The binder covers a β-sheet face of its target, a PqqD family protein from Deinococcus, and reaches onto the neighboring helices. Much of this surface is formed by methionine, leucine and valine side chains, bordered by polar groups. All structures and binding outcomes described here come from computation, and none is an experimental measurement.

The target sequence is: MTRRCLRGASIVCGMDTKMIWTTTPEVMATELPDAVVILDEGGEMYQLSGVARAIWLALPADLETLTATVTAQFEVGVQAAQADISAFLSEMTQKGLLTQSG

The starting design, an 80-residue minibinder, is: RNLRLRLYRLNKTLSISKSKALGLLGGGTGRAYLPRLSDSESELLISSFKEQFKEKGADVDIRVFEVSPDYSAIEFTVLQ

A model of the two together, with the target as the first chain:
Amino acid sequence: MTRRCLRGASIVCGMDTKMIWTTTPEVMATELPDAVVILDEGGEMYQLSGVARAIWLALPADLETLTATVTAQFEVGVQAAQADISAFLSEMTQKGLLTQSG
Amino acid sequence: RNLRLRLYRLNKTLSISKSKALGLLGGGTGRAYLPRLSDSESELLISSFKEQFKEKGADVDIRVFEVSPDYSAIEFTVLQ
């Protein structure tokens, strides 16, 4: 029961700039109980924990969905979480670990 | 109240000597360091990465061992 654009006939909803982030297909990742360990094609290894782990495991997703995921699991405000999540997604994309489409 | 402190660790990265550490295309042995892993986490990491390397056409030997109370080393050796 999440808020969605369920009006498929609505033209005013037709060009939502809804960015979807997806994990880069070429990276390897392993989910551990408290972390995700990532190995990229260049040989860089990353460990994500806490909020970063939660974000990774919720992908592919848009920012709205990721914000809802984080606020459901952590005591943070929506706008602050959205800003931090957006910055994290940008950083991960810059590292080549995520791709975005929209 | 302070969101930045609550999300301070949105990501944690460990850098390794990337081209030399993995040796993916030329073979060899590479090493990376991670925050300390339990024995069960190590086993899962090893089997998961071995399977993923196999999907990409490479057989690897992977060892995980503790180097300090805070860090584990993971060592890759490409077998083909």

The binder's first helix lies against the target's helices, while its second helix and strands meet the sheet. Each variant is built on, and compared with, the best design so far, called the reference. All substitutions are in the binder.

The first variant changes leucine 7 to tyrosine and serine 15 to lysine, and the predicted verdict is an equivalent binder. In the first helix, Leu7 packs against target Asp84, whereas the tyrosine finds no stable partner. Position 15 has no steady contact in either form. The pose shifts and binder Leu45 leaves target Thr30, without evident cost. The starting design remains the reference.

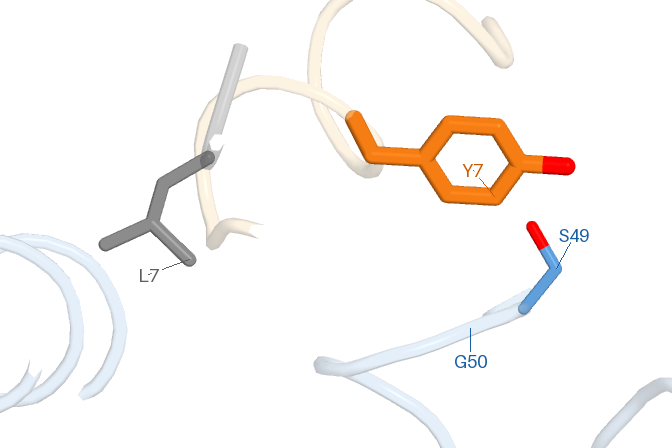
Leucine 7 to tyrosine near target Ser49 and Gly50, with the old side chain in gray, the new one in orange and target residues in blue. These views use one predicted model apiece and draw its polar contacts as dashes; the text counts only contacts that most of the models share.

For arginine 1 to glutamine, the computed call is that binding is flat. The pose moves, but neither side chain at this terminal loop position engages the target, so the positive charge appears dispensable.

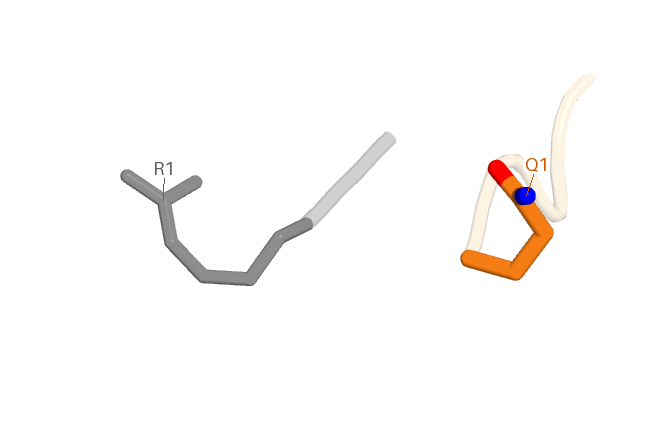
Arginine 1 to glutamine, with no target residue close enough to be drawn.

After lysine 12 to isoleucine and phenylalanine 53 to isoleucine, the binder is predicted to hold the target more loosely than the reference does. Lys12 only grazes target Tyr46, and Ile12 makes no steady contact. In the second helix, Phe53 packs against target Met28 and Leu39, but in the shifted pose the shorter isoleucine reaches only Met28. Reduced cover of this hydrophobic patch is a plausible cause, although the substitutions are not tested separately.

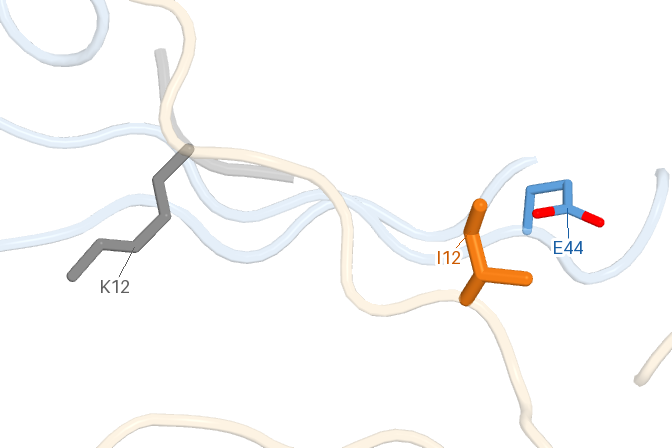
Lysine 12 to isoleucine near target Glu44.

The variant with leucine 3 to alanine and leucine 10 to glutamate shows no predicted change from the reference. Leu3 loses a marginal contact with target Val76, and Leu10 gives up its packing on target Val51 and Asp84. The pose shifts, and binder Ile74 leaves target Met45. The contacts do not explain why these losses are tolerated.

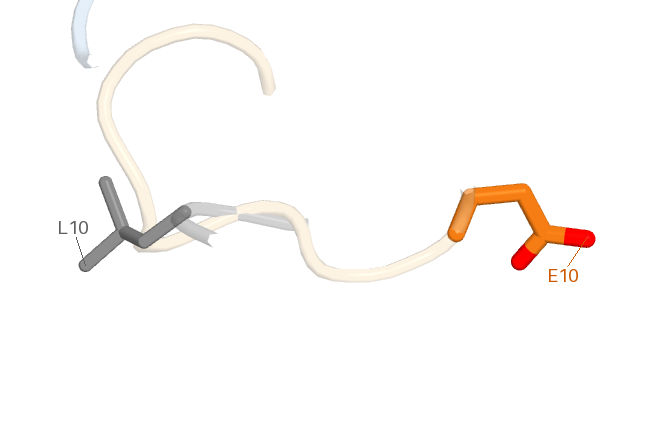
Leucine 10 to glutamate, with no target residue close enough to be drawn.

With alanine 32 to tyrosine, predicted affinity for the target improves. From the binder's first strand, Ala32 reaches only target Met45. In an adjusted pose, Tyr32 packs against target Leu39, Gly43 and Met45 and hydrogen-bonds to the Gly43 backbone. Tyrosine probably suits the site because its ring covers nonpolar surface while its hydroxyl can pair with exposed backbone. This variant becomes the reference.

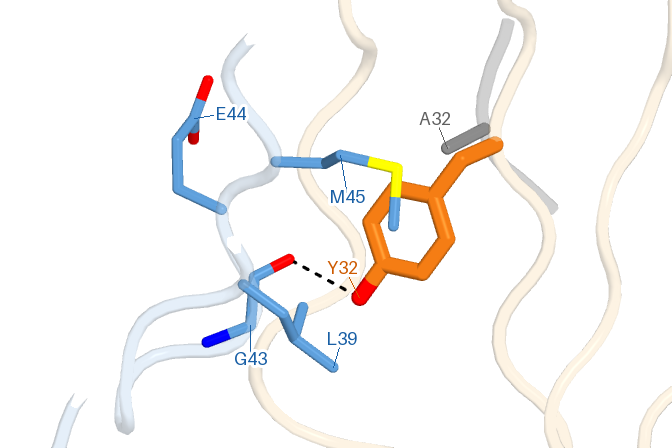
Alanine 32 to tyrosine beside target Leu39, Gly43, Glu44 and Met45.

Leucine 22 to lysine and leucine 25 to histidine, when placed in the reference, leave modelled binding where it was. Both lie in a binder loop, where Leu25 merely brushes target Glu41 and Leu22 has no steady contact. Neither replacement engages the target, so little is gained or lost.

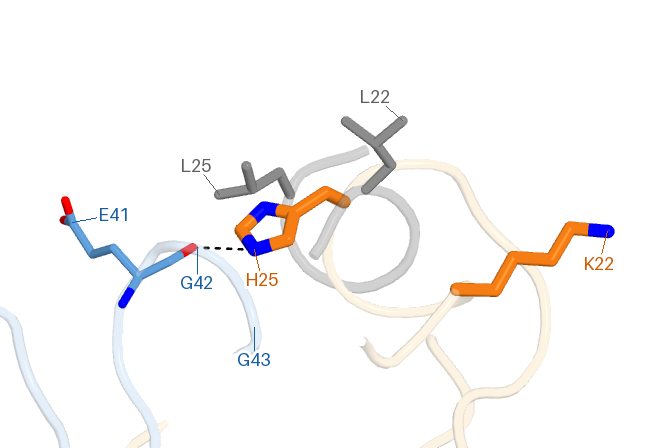
Leucine 25 to histidine and leucine 22 to lysine near target Glu41, Gly42 and Gly43.

For tyrosine 32 to glutamate with leucine 44 to lysine, the predicted verdict is a severely impaired binder. Glu32 still meets target Met45 but loses the packing on Leu39 and Gly43 and the backbone hydrogen bond. Position 44, in the second helix, only skims target Thr30 and Glu31 in either form. Binder Phe49 also moves from target Thr30 to Ala29. A carboxylate replacing a ring on nonpolar surface is the likelier cause, though the lysine may contribute.

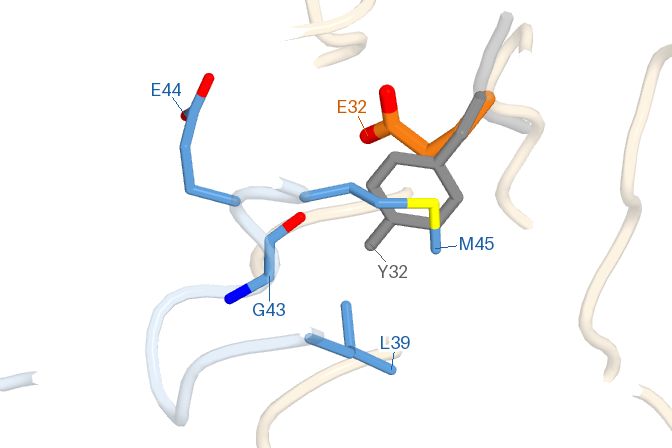
Tyrosine 32 to glutamate beside target Leu39, Gly43, Glu44 and Met45.

The computed call for leucine 7 to methionine with lysine 56 to arginine is that binding is up. Leu7, which in the reference rests on target Val51, Asp84 and Phe88, gives way to a methionine lying on Val76 and Ala81. Arg56 keeps the lysine's packing on target Met28 and adds hydrogen bonds to the backbone of Pro25 and Val27, a role suited to the multiple donors of a guanidinium group. The pose shifts, and binder Leu34 leaves target Val37. Either substitution could account for the gain, and both are carried into the new reference.

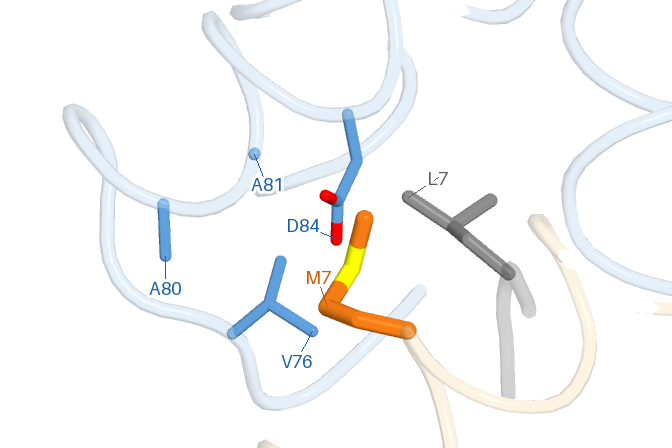
Leucine 7 to methionine among target Val76, Ala80, Ala81 and Asp84.

After arginine 6 to glycine and leucine 44 to arginine, the binder is expected to hold on about as tightly as the reference. Arg6 has only a glancing contact with target Val51 to lose. Arg44 preserves the leucine's packing on target Leu32 and extends to Thr30, presumably through the aliphatic part of its side chain.

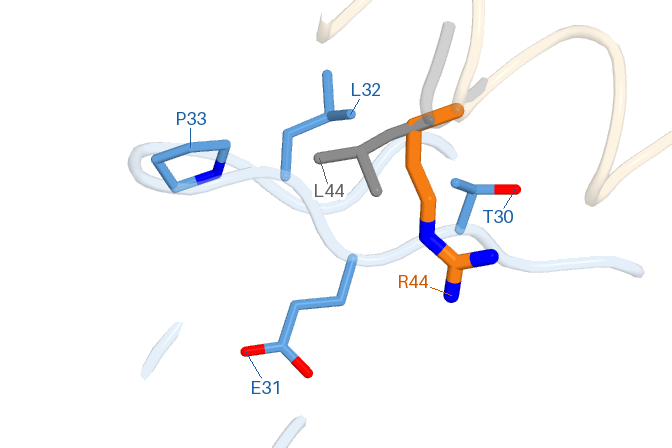
Leucine 44 to arginine beside target Thr30, Glu31, Leu32 and Pro33.

Leucine 14 to isoleucine, combined with serine 15 to lysine, brings no predicted change. The pose shifts and position 14 loses its packing on target Phe88, while position 15 again stays out of contact. The Phe88 contact therefore seems to contribute little.

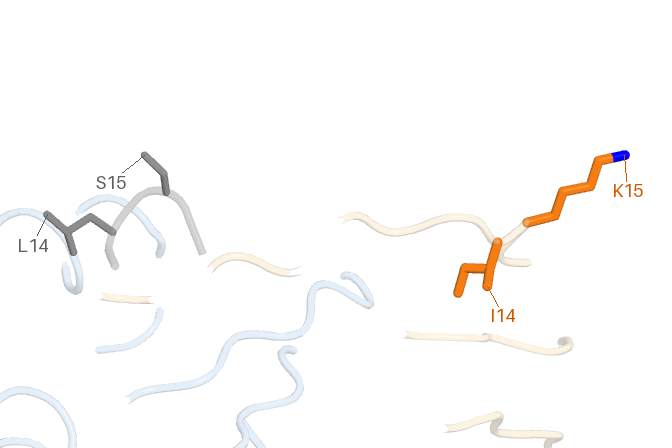
Leucine 14 to isoleucine and serine 15 to lysine, with no target residue close enough to be drawn.

With arginine 1 to glutamine, now on the current reference, predicted affinity is maintained. Gln1 comes within grazing distance of target Glu75 and Val76, where the arginine has no steady contact, and binder Met7 slips off Val76 as the pose moves. Neither difference appears to matter.

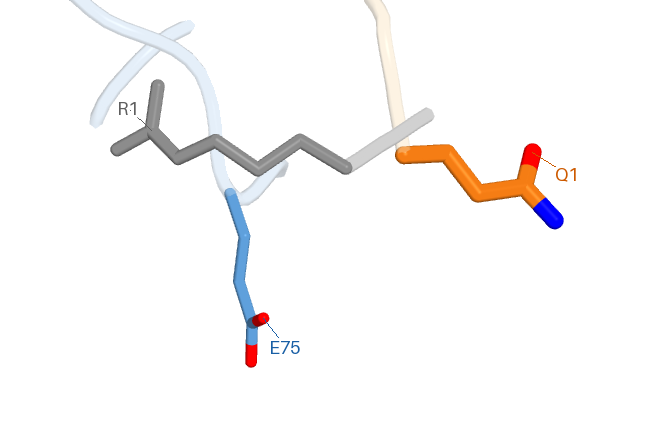
Arginine 1 to glutamine near target Glu75.

Serine 19 to glycine and leucine 45 to serine together shift modelled binding unfavorably. In the altered pose, loop position 19 trades a faint contact with target Met45 for faint ones with Gly42 and Gly43. Leu45 fits against target Thr30, Leu32 and Val37, whereas the small, polar serine scarcely reaches Thr30 and Leu32. Lost hydrophobic packing is the more likely explanation, though the glycine may also play a part.

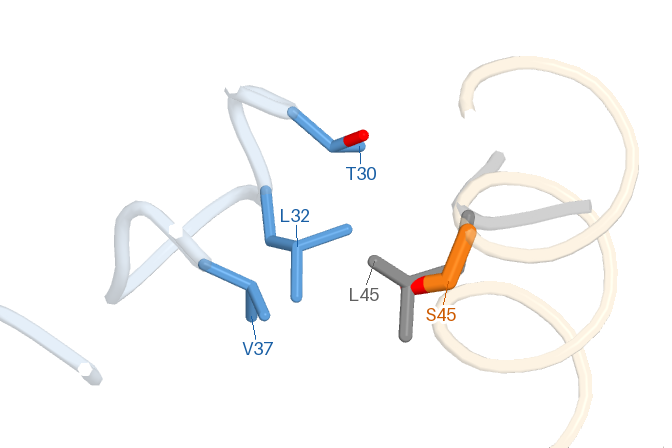
Leucine 45 to serine beside target Thr30, Leu32 and Val37.

For leucine 44 to arginine alone, the predicted verdict is an equivalent binder. The arginine again adds target Thr30 to the existing contact with Leu32. As the pose shifts, binder Leu3 gains target Asp84 and binder Met7 loses target Val76. Position 44 apparently accepts a long charged side chain without benefiting from it, and the reference is unchanged.

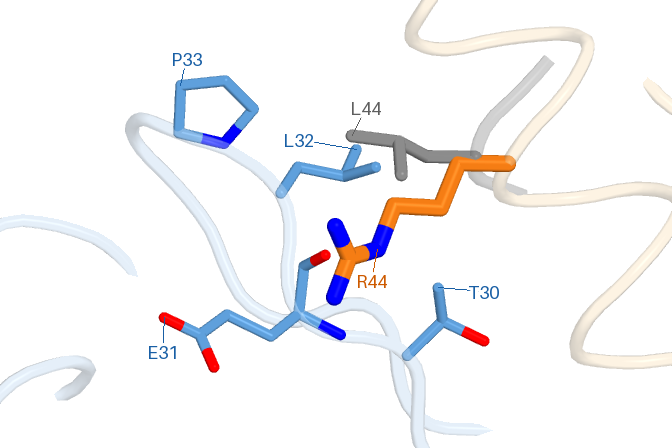
Leucine 44 to arginine on its own, beside target Thr30, Glu31, Leu32 and Pro33.

The computed call for leucine 14 to tyrosine with glutamine 52 to tyrosine is that binding is sharply down. Tyr14 loses target Phe88. In the second helix, Gln52 packs on target Met28 and hydrogen-bonds to the Ala29 backbone, whereas Tyr52 bonds to the Glu26 backbone and packs on Val27 and Met28. The pose shifts: binder Phe49 trades target Val37 for Met45, binder Leu45 leaves target Leu32, and binder Phe53 leaves target Met28. The bulky ring may unseat this helix, although the pair does not isolate it.

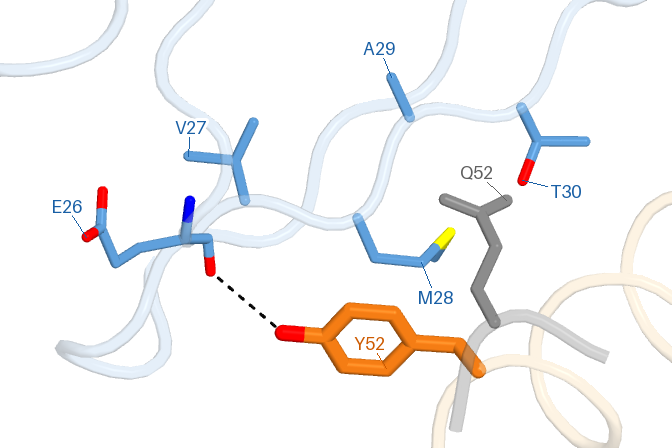
Glutamine 52 to tyrosine beside target Glu26, Val27, Met28, Ala29 and Thr30.

After glutamine 52 to arginine, the binder is predicted to hold the target far more loosely than the reference does. Arg52 retains the packing on target Met28 but not the hydrogen bond to Ala29. The pose shifts, with binder Met7 moving from target Val76 to Tyr46, and new packing by binder Leu3 and Leu5 does not compensate. This single substitution shows that position 52 is sensitive, probably because glutamine has the right length and amide geometry to pair with the target strand's backbone.

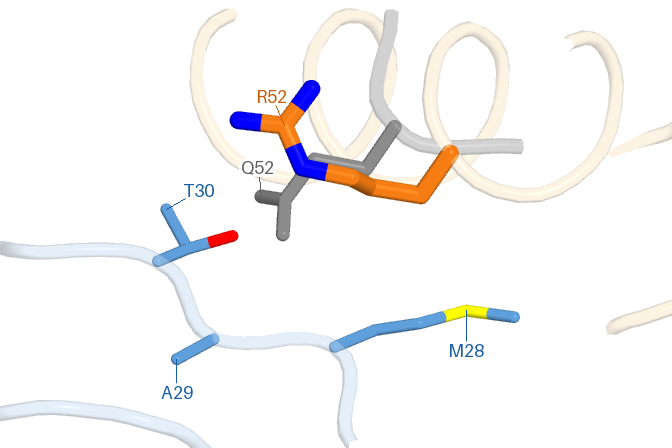
Glutamine 52 to arginine beside target Met28, Ala29 and Thr30.

Glutamine 52 to tryptophan with arginine 56 to histidine gives a large predicted regression from the reference. Trp52 packs on target Met28, Leu39 and Glu41 but lacks the Ala29 hydrogen bond. His56 only brushes target Glu41, giving up Met28 and the backbone bonds to Pro25 and Val27. Among other changes in the shifted pose, binder Tyr32 leaves target Leu39 and binder Leu45 leaves target Leu32. Added bulk seems a poor replacement for backbone hydrogen bonds here, though the loss cannot be divided between the substitutions.

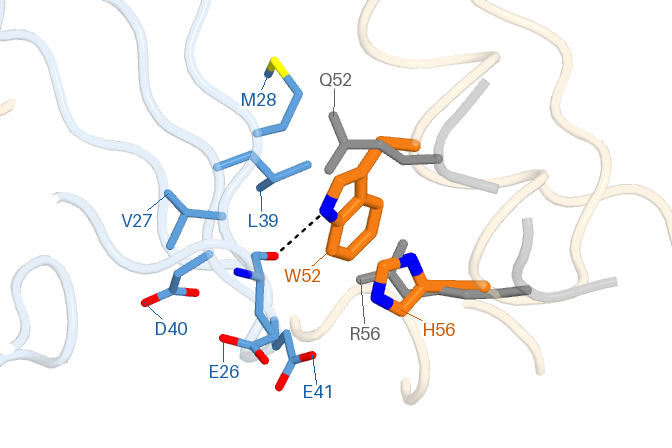
Glutamine 52 to tryptophan and arginine 56 to histidine near target Glu26, Val27, Met28, Leu39, Asp40 and Glu41.

With leucine 14 to proline, predicted affinity is maintained. Position 14 loses target Phe88, but in the shifted pose binder Leu5 packs on Phe88 and Val51, and binder Met7 moves from target Val76 to Tyr46. Proline usually disrupts helices, so this tolerance suggests that binding depends little on the exact placement of the first helix.

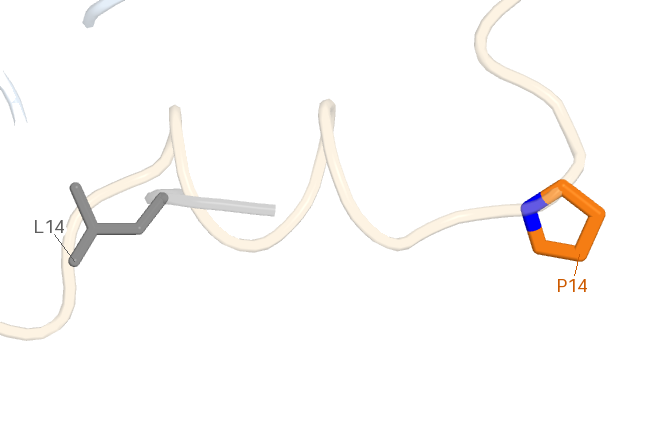
Leucine 14 to proline, with no target residue close enough to be drawn.

Phenylalanine 76 to lysine, when placed in the reference, shifts modelled binding very unfavorably. From the binder's third strand, Phe76 packs on target Leu39 and Met45. Lys76 makes no steady contact, and the binder adopts a different pose. A charged side chain is probably too costly to bury against this hydrophobic patch.

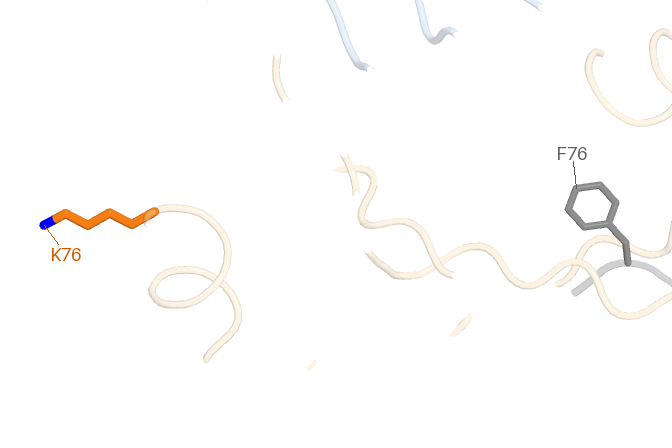
Phenylalanine 76 to lysine, with no target residue close enough to be drawn.

The best design overall carries alanine 32 to tyrosine, leucine 7 to methionine and lysine 56 to arginine. It is predicted to bind better than the starting design, with a confidently modelled interface.

Its sequence is: RNLRLRMYRLNKTLSISKSKALGLLGGGTGRYYLPRLSDSESELLISSFKEQFKERGADVDIRVFEVSPDYSAIEFTVLQ

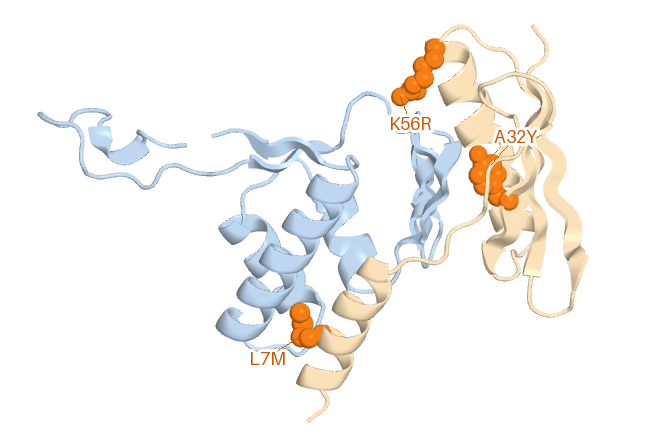
The final complex, with the target in pale blue, the binder in pale orange and the side chains that differ from the start as orange spheres.

The predictions favor a binder that covers the hydrophobic face of the target's sheet and hydrogen-bonds to the backbone around it. Target Leu39 and Met45 are well served by aromatic residues at binder positions 32 and 76, with Tyr32 also bonding to target Gly43. Binder Phe53, over target Met28 and Leu39, and binder Leu45, over target Thr30, Leu32 and Val37, appear to need their nonpolar bulk, though that evidence comes from paired substitutions. Glutamine is preferred at binder position 52, where it pairs with the backbone of target Ala29. Binder Arg56, bonding to target Pro25 and Val27, is favored together with Met7. The first helix, the loop positions 22 and 25, and arginine at position 44 otherwise allow latitude in the variants examined. The predictions disfavor charge at binder positions 32 and 76, smaller side chains at 45 and 53, and larger residues at 52 that forfeit the Ala29 hydrogen bond.